Design review of an antibody Fv against a stress-response A/B barrel protein

Target, a stress-response A/B barrel domain-containing protein from Cyclobacteriaceae (possibly one domain of it): MIVHQVFFWLHNPDTDLQPVMDGCRKIGSVSTAKDFSVGVPAKTEKRDVIDDSYHIALTVYFDSIPDHDVYQEHPDHLQFIADHKAKWAKVQVYDFEV

Starting Fv: VH: QVQLVQSGAEVKKPGSSVKVSCKASGGSLITNPISWVRQAPGQGLEWMGWILAILGKTNYAQKFQGRVIITADESSNTAYMELNSLKSEDTAVYYCAKAEVFVEESDRSYLAWVEDIWGQGTMVTVSS VL: DIVLTQTPLSLPVSLGDQASISCRSSQSLVDSSGNNYLHWYLQKPGQSPKLLIYKGSSRLSGVPDRFSGSGSGTDFTLKISRVEAEDLGVYFCSQTLNSKIVTFGAGTKLELK

Computed backbone of the complex, before any changes:
């Protein structure tokens, strides 16, 4: 199983948080995705190893690398990038196997 | 509705290069694959490559690898195909085509990229 | 790498005839879920190609129902139940298996006897 973990930093989080989160929910619902979650930094106790500077976390689960590859080229995902890329100050991706 | 308008006919000498443009109107071309396909006089269709600009991905047919460069410019909504080291055999009509992504309704996990909207074609003639 | 072989290369007909065009692939074009990555185009004289059938049998919106696609894997057929004058031209099959490489058949010219 593949976990596609994405963290977004937004230029203007006050205006852009909700639209980008809505976009994340839409692309997490693509049929090749097994499951997904969208969230914000949790208010856990601060520690040096915690990076809570991001604004949005998106987690997408795939059964296989081919399912991940279909998701990447899916029209909804490409439209999400086109609609929101100007809002992103930084994007960090971690793909890992479980 | 998306329309693709290509640059005008060109006459080139052997050994030179040509760069054909393909401008989209009625929608963005960066979110769909844009293919380049050529047709020599009286002959069939030959795929040259595609670009998916939003992801920064290109793919070229093996026959054209090293001679073709496909690019896109988001601000002008225009794709380009440059073919280098021209030979008389490169005389053809060059088409750009926008692929539509057809999702299997019952499964939604399958994507078919199919060239649906075509430009009008650009005649490139390579002669001495 | 995938070669598409169309037969016949020329198909003379009378208006109202049924026409049948074959496309054979050197490799299977069906995926593990049964989807066929084979498509049909018509190119009329002096025009750009037009998509008719995608994924073996799915008719594009606005294409008349006299056009039908069938087949799976390596053998595909385009049928026209009653040929009309507007159907004359060259028919191409294409494949997009693995979406990275596109190939076309050599074409079948549908022409009047």
């Amino acid at each position: 199983m593949i976990v596609h973990q994405v963290f977004f930093w937004l230029h203007n989080p006050d205006t852009d948080l909700q639209p980008v989160m809505d976009g994340c929910r839409k692309i997490g619902s693509v049929s090749t995705a097994k499951d997904f979650s969208v969230g914000v930094p949790a208010k856990t106790e601060k520690r040096d190893v915690i990076d809570d500077s991001y604004h949005i976390a998106l987690t997408v689960y795939f059964d296989s690398i081919p399912d991940h590859d279909v998701y990447q080229e899916h029209p909804d995902h490409l439209q999400f990038i086109a609609d929101h890329k100007a809002k992103w100050a930084k994007v960090q991706v971690y793909d890992f196997e479980v | 509705q998306v329309q693709l308008v290509q640059s005008g006919a060109e006459v080139k000498k052997p050994g030179s290069s040509v760069k054909v443009s393909c401008k989209a109107s009625g929608g963005s071309l960066i979110t769909n694959p844009i293919s380049w396909v050529r047709q020599a006089p009286g002959q069939g269709l030959e795929w040259m490559g595609w670009i998916l600009a939003i992801l920064g991905k290109t793919n070229y047919a093996q026959k054209f690898q090293g001679r073709v460069i496909i690019t896109a410019d988001e601000s002008s909504n225009t794709a380009y195909m440059e073919l280098n080291s021209l030979k008389s055999e490169d005389t053809a009509v060059y088409y750009c085509a926008k692929a539509e992504v057809f999702v299997e309704e019952s499964d939604r996990s399958y994507l078919a990229w199919v060239e649906d909207i075509w430009g009008q074609g650009t005649m490139v003639t390579v002669s001495s | 790498d995938i070669v598409l072989t169309q037969t016949p290369l020329s198909l003379p007909v009378s208006l109202g005839d049924q026409a049948s065009i074959s496309c054979r692939s050197s490799q299977s074009l069906v995926d593990s879920s049964g989807n066929n990555y084979l498509h049909w185009y018509l190119q009329k004289p002096g025009q750009s190609p037009k998509l008719l059938i995608y994924k073996g049998s799915s008719r594009l919106s606005g294409v008349p129902d006299r056009f039908s696609g069938s087949g799976s894997g390596t053998d595909f057929t385009l049928k026209i139940s009653r040929v009309e004058a507007e159907d004359l031209g060259v028919y191409f099959c294409s494949q997009t298996l693995n979406s990275k490489i596109v190939t076309f058949g050599a074409g079948t010219k549908l022409e009047l006897k």

The site centred on a helical stretch of the target from Val70 to Lys85. At the start, CDR-H1 and CDR-H2 covered Leu78, while CDR-H3 lay along Val70, Glu73, His74 and Pro75. H:Lys57 and L:Lys100 formed salt bridges with Glu73, and framework H:Glu74 formed one with Lys85.

H: and L: mark the heavy and light chains, each numbered sequentially, and unprefixed residues are the target's. All structures and outcomes here are model predictions, untested by experiment. Each round was compared with the reference, the best design up to that point.

Round 1. H:L111R replaced a CDR-H3 leucine that rested against Val70, Glu73 and His74. Predicted binding was weaker. The arginine kept only Val70, and H:Trp113 shifted from Glu73 to Pro75. No salt bridge to Glu73 appeared, so the charge probably offered nothing in return for the lost packing.

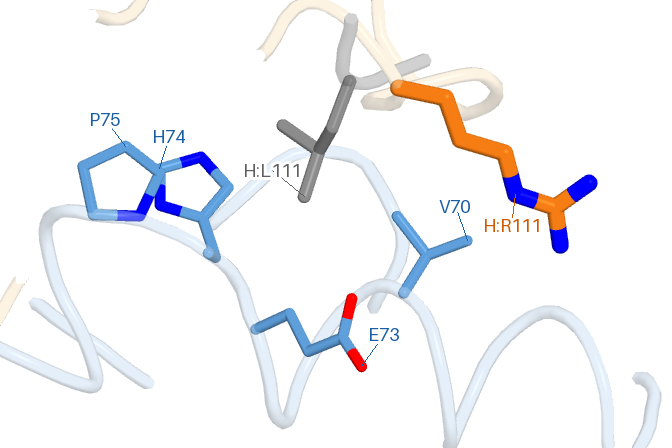
H:L111R near Val70, Glu73, His74 and Pro75, with the old side chain gray, the new one orange and target residues blue. Dashes in these pictures mark polar contacts in a single prediction; the text counts only contacts that most of the models share.

Round 2. H:I54W enlarged a CDR-H2 isoleucine that lay across Leu78, Ile81, Ala82 and Lys85. The result was a large predicted loss. The model could not place this variant reliably, so contacts offer no explanation, though the indole may have been too bulky for the helix face.

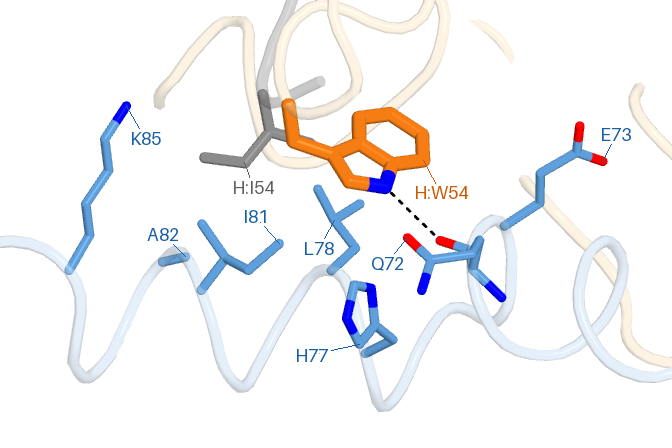
H:I54W with Leu78, Ile81, Ala82 and Lys85.

Round 3. H:T31S removed a methyl group from a CDR-H1 threonine in contact with Leu78. The substitution was expected to hurt. Serine only grazed Leu78, suggesting that the methyl had supplied useful nonpolar contact.

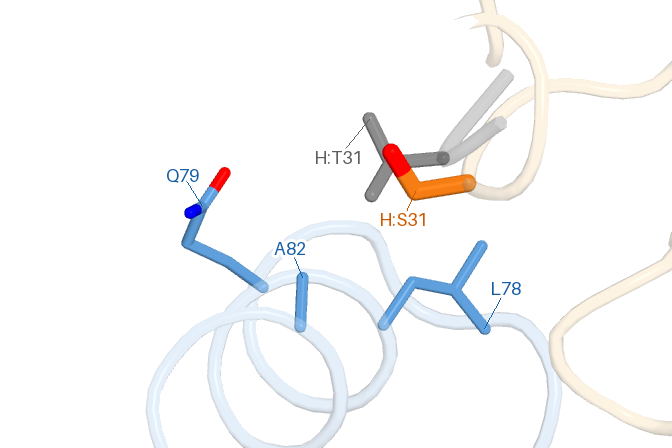
H:T31S with Leu78, Gln79 and Ala82.

Round 4. H:P33R replaced a CDR-H1 proline that had no consistent contact with the target. It gave a predicted gain and became the reference. The arginine formed a salt bridge with Glu73, and H:Leu52 also met that glutamate, while H:Trp113 gained a hydrogen bond to it and contact with Leu78. A long cationic side chain likely put an idle position to work and helped settle its neighbours.

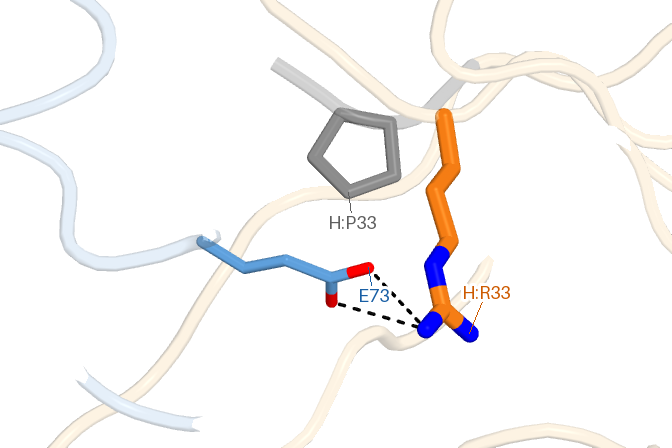
H:P33R with Glu73.

Round 5. H:R33Y exchanged the arginine paired with Glu73 for tyrosine. By the model, this variant was less likely to bind. Tyrosine hydrogen-bonded to Glu73 and H:Val103 reached His74, but H:Trp113 lost its hold on Glu73 and Leu78. A neutral donor apparently could not replace the charge pair and the arrangement around it.

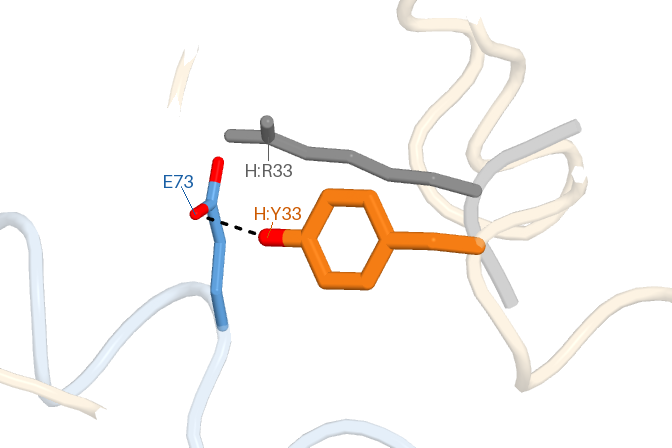
H:R33Y with Glu73.

Round 6. H:I30S put serine in place of a CDR-H1 isoleucine that only brushed Lys85. Predicted binding was essentially unchanged, and the reference stayed. Serine made no lasting contact, and H:Trp113 lost its packing against Glu73, but neither contact seemed to have mattered much.

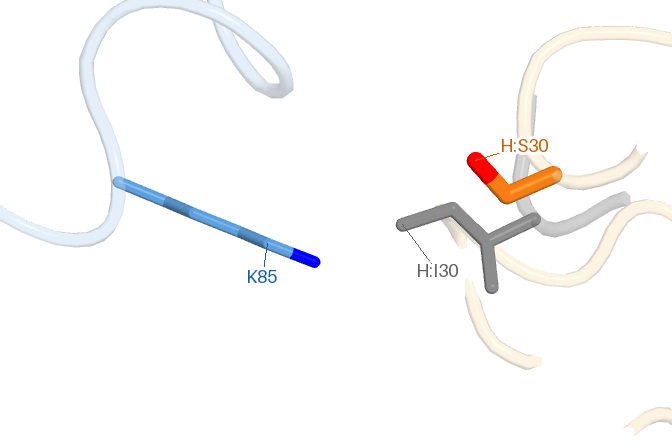
H:I30S with Lys85.

Round 7. H:I54S shortened the isoleucine, which in the current reference covered Leu78, Ile81 and Ala82. The variant was inferior by the score. Serine retained only Ile81, probably leaving the nonpolar patch poorly covered. Together with round 2, this suggested a need for a medium-sized hydrophobic side chain.

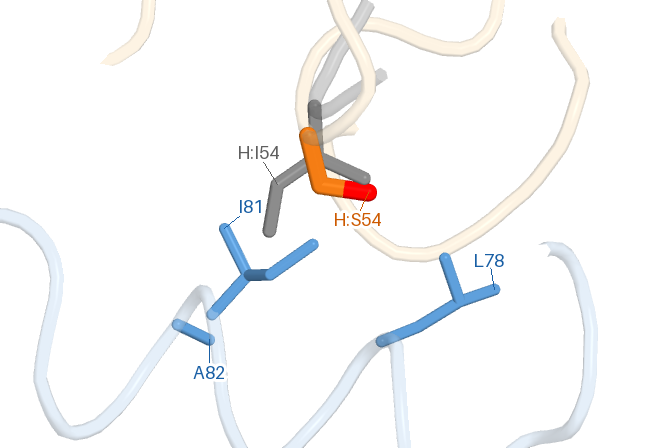
H:I54S with Leu78, Ile81 and Ala82.

Round 8. H:V101A trimmed a CDR-H3 valine that sat against Pro75. Predicted binding was stronger, and the substitution joined H:P33R in the reference. Alanine still touched Pro75, and H:Val103 now did too. The smaller side chain may have let the loop settle more closely around the proline ring.

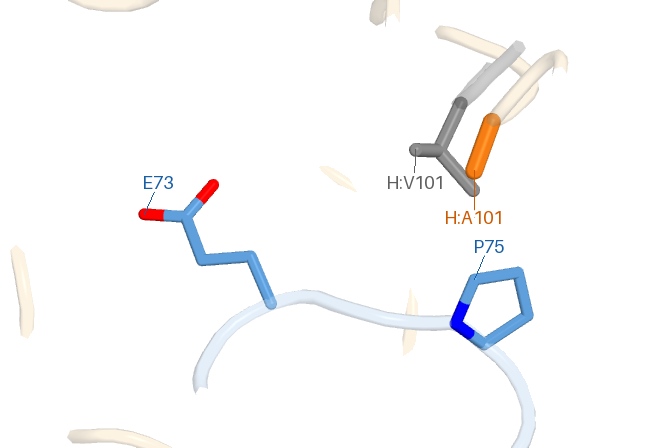
H:V101A with Glu73 and Pro75.

Round 9. H:L55F introduced an aromatic ring where a CDR-H2 leucine leaned on Leu78. This was a predicted loss. Phenylalanine reached Gln72 and Ile81 as well as Leu78, but H:Val103 came away from Pro75. The larger ring may have shifted the fit at the expense of CDR-H3.

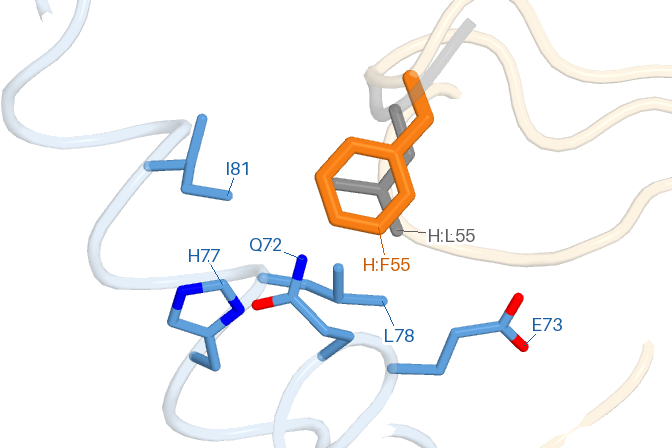
H:L55F with Gln72, Leu78 and Ile81.

Round 10. H:R108P replaced a CDR-H3 arginine that by then touched Thr32, hydrogen-bonded to the Ala33 backbone and formed a salt bridge with Asp63. The model rated the variant about level with the reference, which was kept. Proline only skimmed Thr32 and Val70. The contacts did not explain the tie, although exposed polar interactions often add little because water competes for them.

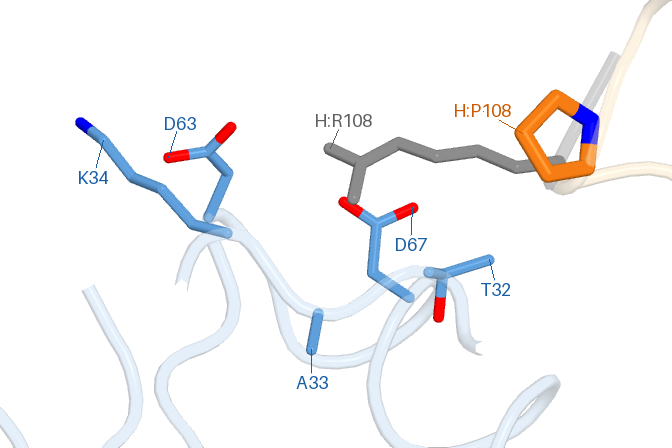
H:R108P with Thr32, Ala33 and Asp63.

Round 11. H:L55S swapped the leucine beside Leu78 for a small polar residue. Predicted binding was much weaker. Serine had no stable contact with the target, so the likely cost was the loss of hydrophobic cover over Leu78.

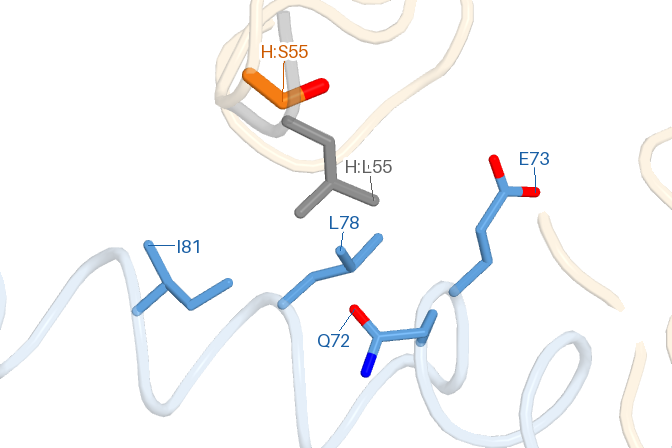
H:L55S with Gln72, Leu78 and Ile81.

Round 12. H:I30L exchanged the isoleucine at the fringe of Lys85 for its isomer. The prediction hardly moved, and isoleucine was retained. Like serine, leucine did not engage the target, consistent with a position that contributed little.

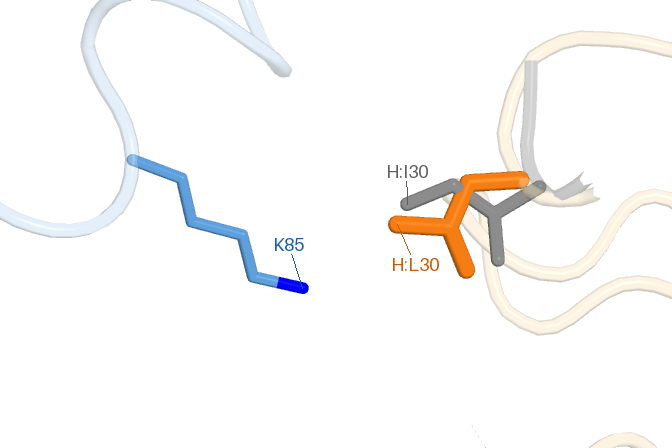
H:I30L with Lys85.

Round 13. H:W113S removed the CDR-H3 indole that hydrogen-bonded to Glu73 and lay against Leu78. By the score, the variant was inferior. Serine scarcely reached Glu73, and both the H:Lys57 salt bridge to Glu73 and the H:Val103 contact with Pro75 disappeared. The tryptophan probably supported neighbouring interactions as well as making its own.

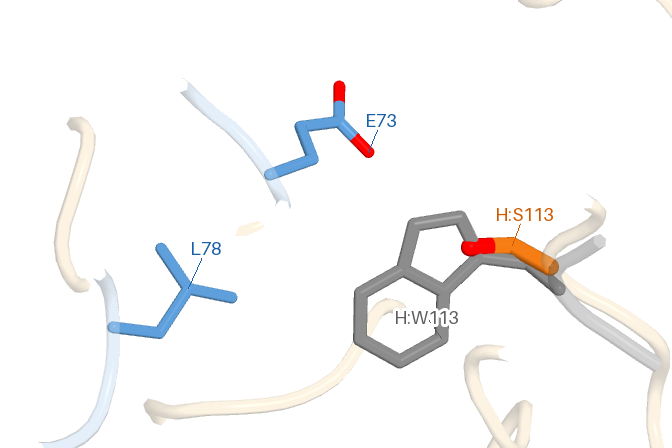
H:W113S with Glu73 and Leu78.

Round 14. H:W113H replaced the same tryptophan, spanning Glu73 and Leu78, with a smaller ring. The model expected this to hurt. Histidine preserved the hydrogen bond to Glu73 but missed Leu78, and H:Val103 again left Pro75. A donor alone was apparently insufficient without the indole's broad nonpolar surface.

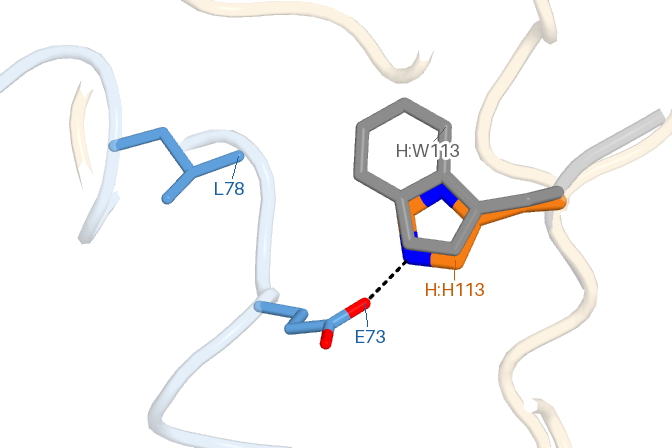
H:W113H with Glu73 and Leu78.

Round 15. H:L55R placed a charged residue where leucine met Leu78. A large predicted loss followed. Arginine still touched Leu78 and added packing and a hydrogen bond with Gln72, while H:Arg108 gained a salt bridge to Asp67. These additions did not explain the result, but partly burying a charge beside a hydrophobic patch may have outweighed them.

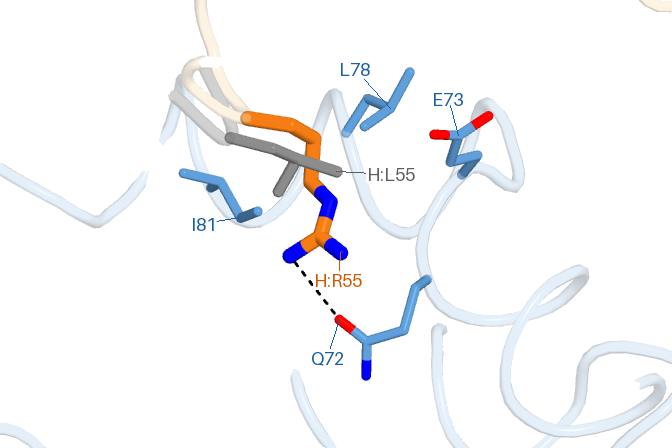
H:L55R with Gln72, Leu78 and Ile81.

Round 16. H:L55H substituted an imidazole for the leucine on Leu78. This design was far less likely to bind, by the model. Histidine contacted Gln72 and Leu78 and hydrogen-bonded to the Gln72 backbone. All the polar replacements here fared much worse than leucine, and phenylalanine cost less, suggesting that hydrophobicity mattered most and shape came next.

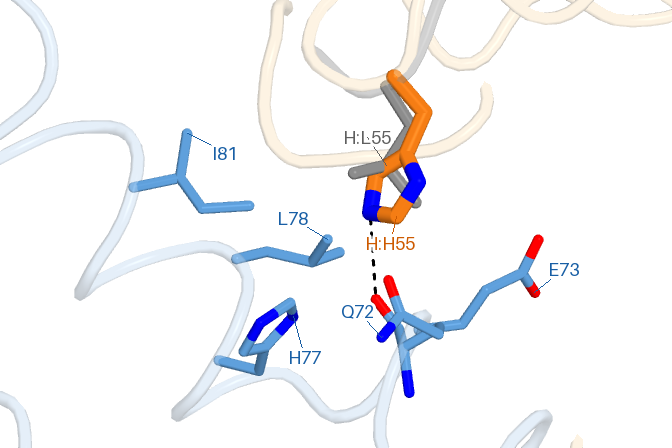
H:L55H with Gln72, Leu78 and Ile81.

The best design came from round 8 and carried H:P33R and H:V101A. Its predicted binding was much stronger than that of the starting Fv, and the modelled interface was moderately confident.

Final Fv: VH: QVQLVQSGAEVKKPGSSVKVSCKASGGSLITNRISWVRQAPGQGLEWMGWILAILGKTNYAQKFQGRVIITADESSNTAYMELNSLKSEDTAVYYCAKAEAFVEESDRSYLAWVEDIWGQGTMVTVSS VL: DIVLTQTPLSLPVSLGDQASISCRSSQSLVDSSGNNYLHWYLQKPGQSPKLLIYKGSSRLSGVPDRFSGSGSGTDFTLKISRVEAEDLGVYFCSQTLNSKIVTFGAGTKLELK

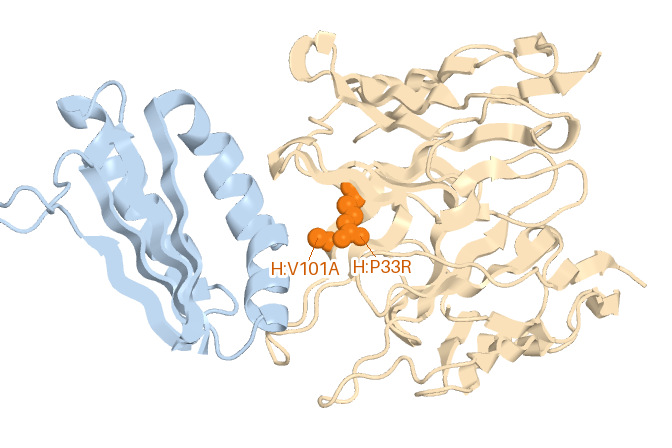
The whole final complex, with the target pale blue, the binder pale orange and side chains that differ from the start as orange spheres.

Against this target, the predictions favored positive charge at Glu73 combined with well-fitted nonpolar cover over Leu78, Ile81 and Ala82. Glu73 was best served by H:Arg33, alongside H:Lys57, and by H:Trp113, which could donate a hydrogen bond while also reaching Leu78. The hydrophobic patch suited medium-sized aliphatic residues, H:Ile54 and H:Leu55, helped by the methyl of H:Thr31. Around Pro75, a small H:Ala101 was preferred, with H:Val103 joining the contact, and beside Val70 leucine outperformed arginine at H:111.

H:30 and H:108 tolerated the substitutions tried, while H:Leu52 and H:Glu74 made contacts but were never varied. The predictions argued against polar or charged residues at H:55, much larger or smaller ones at H:54, and smaller ones at H:113. Extra contacts with Gln72 never compensated for giving up H:Leu55.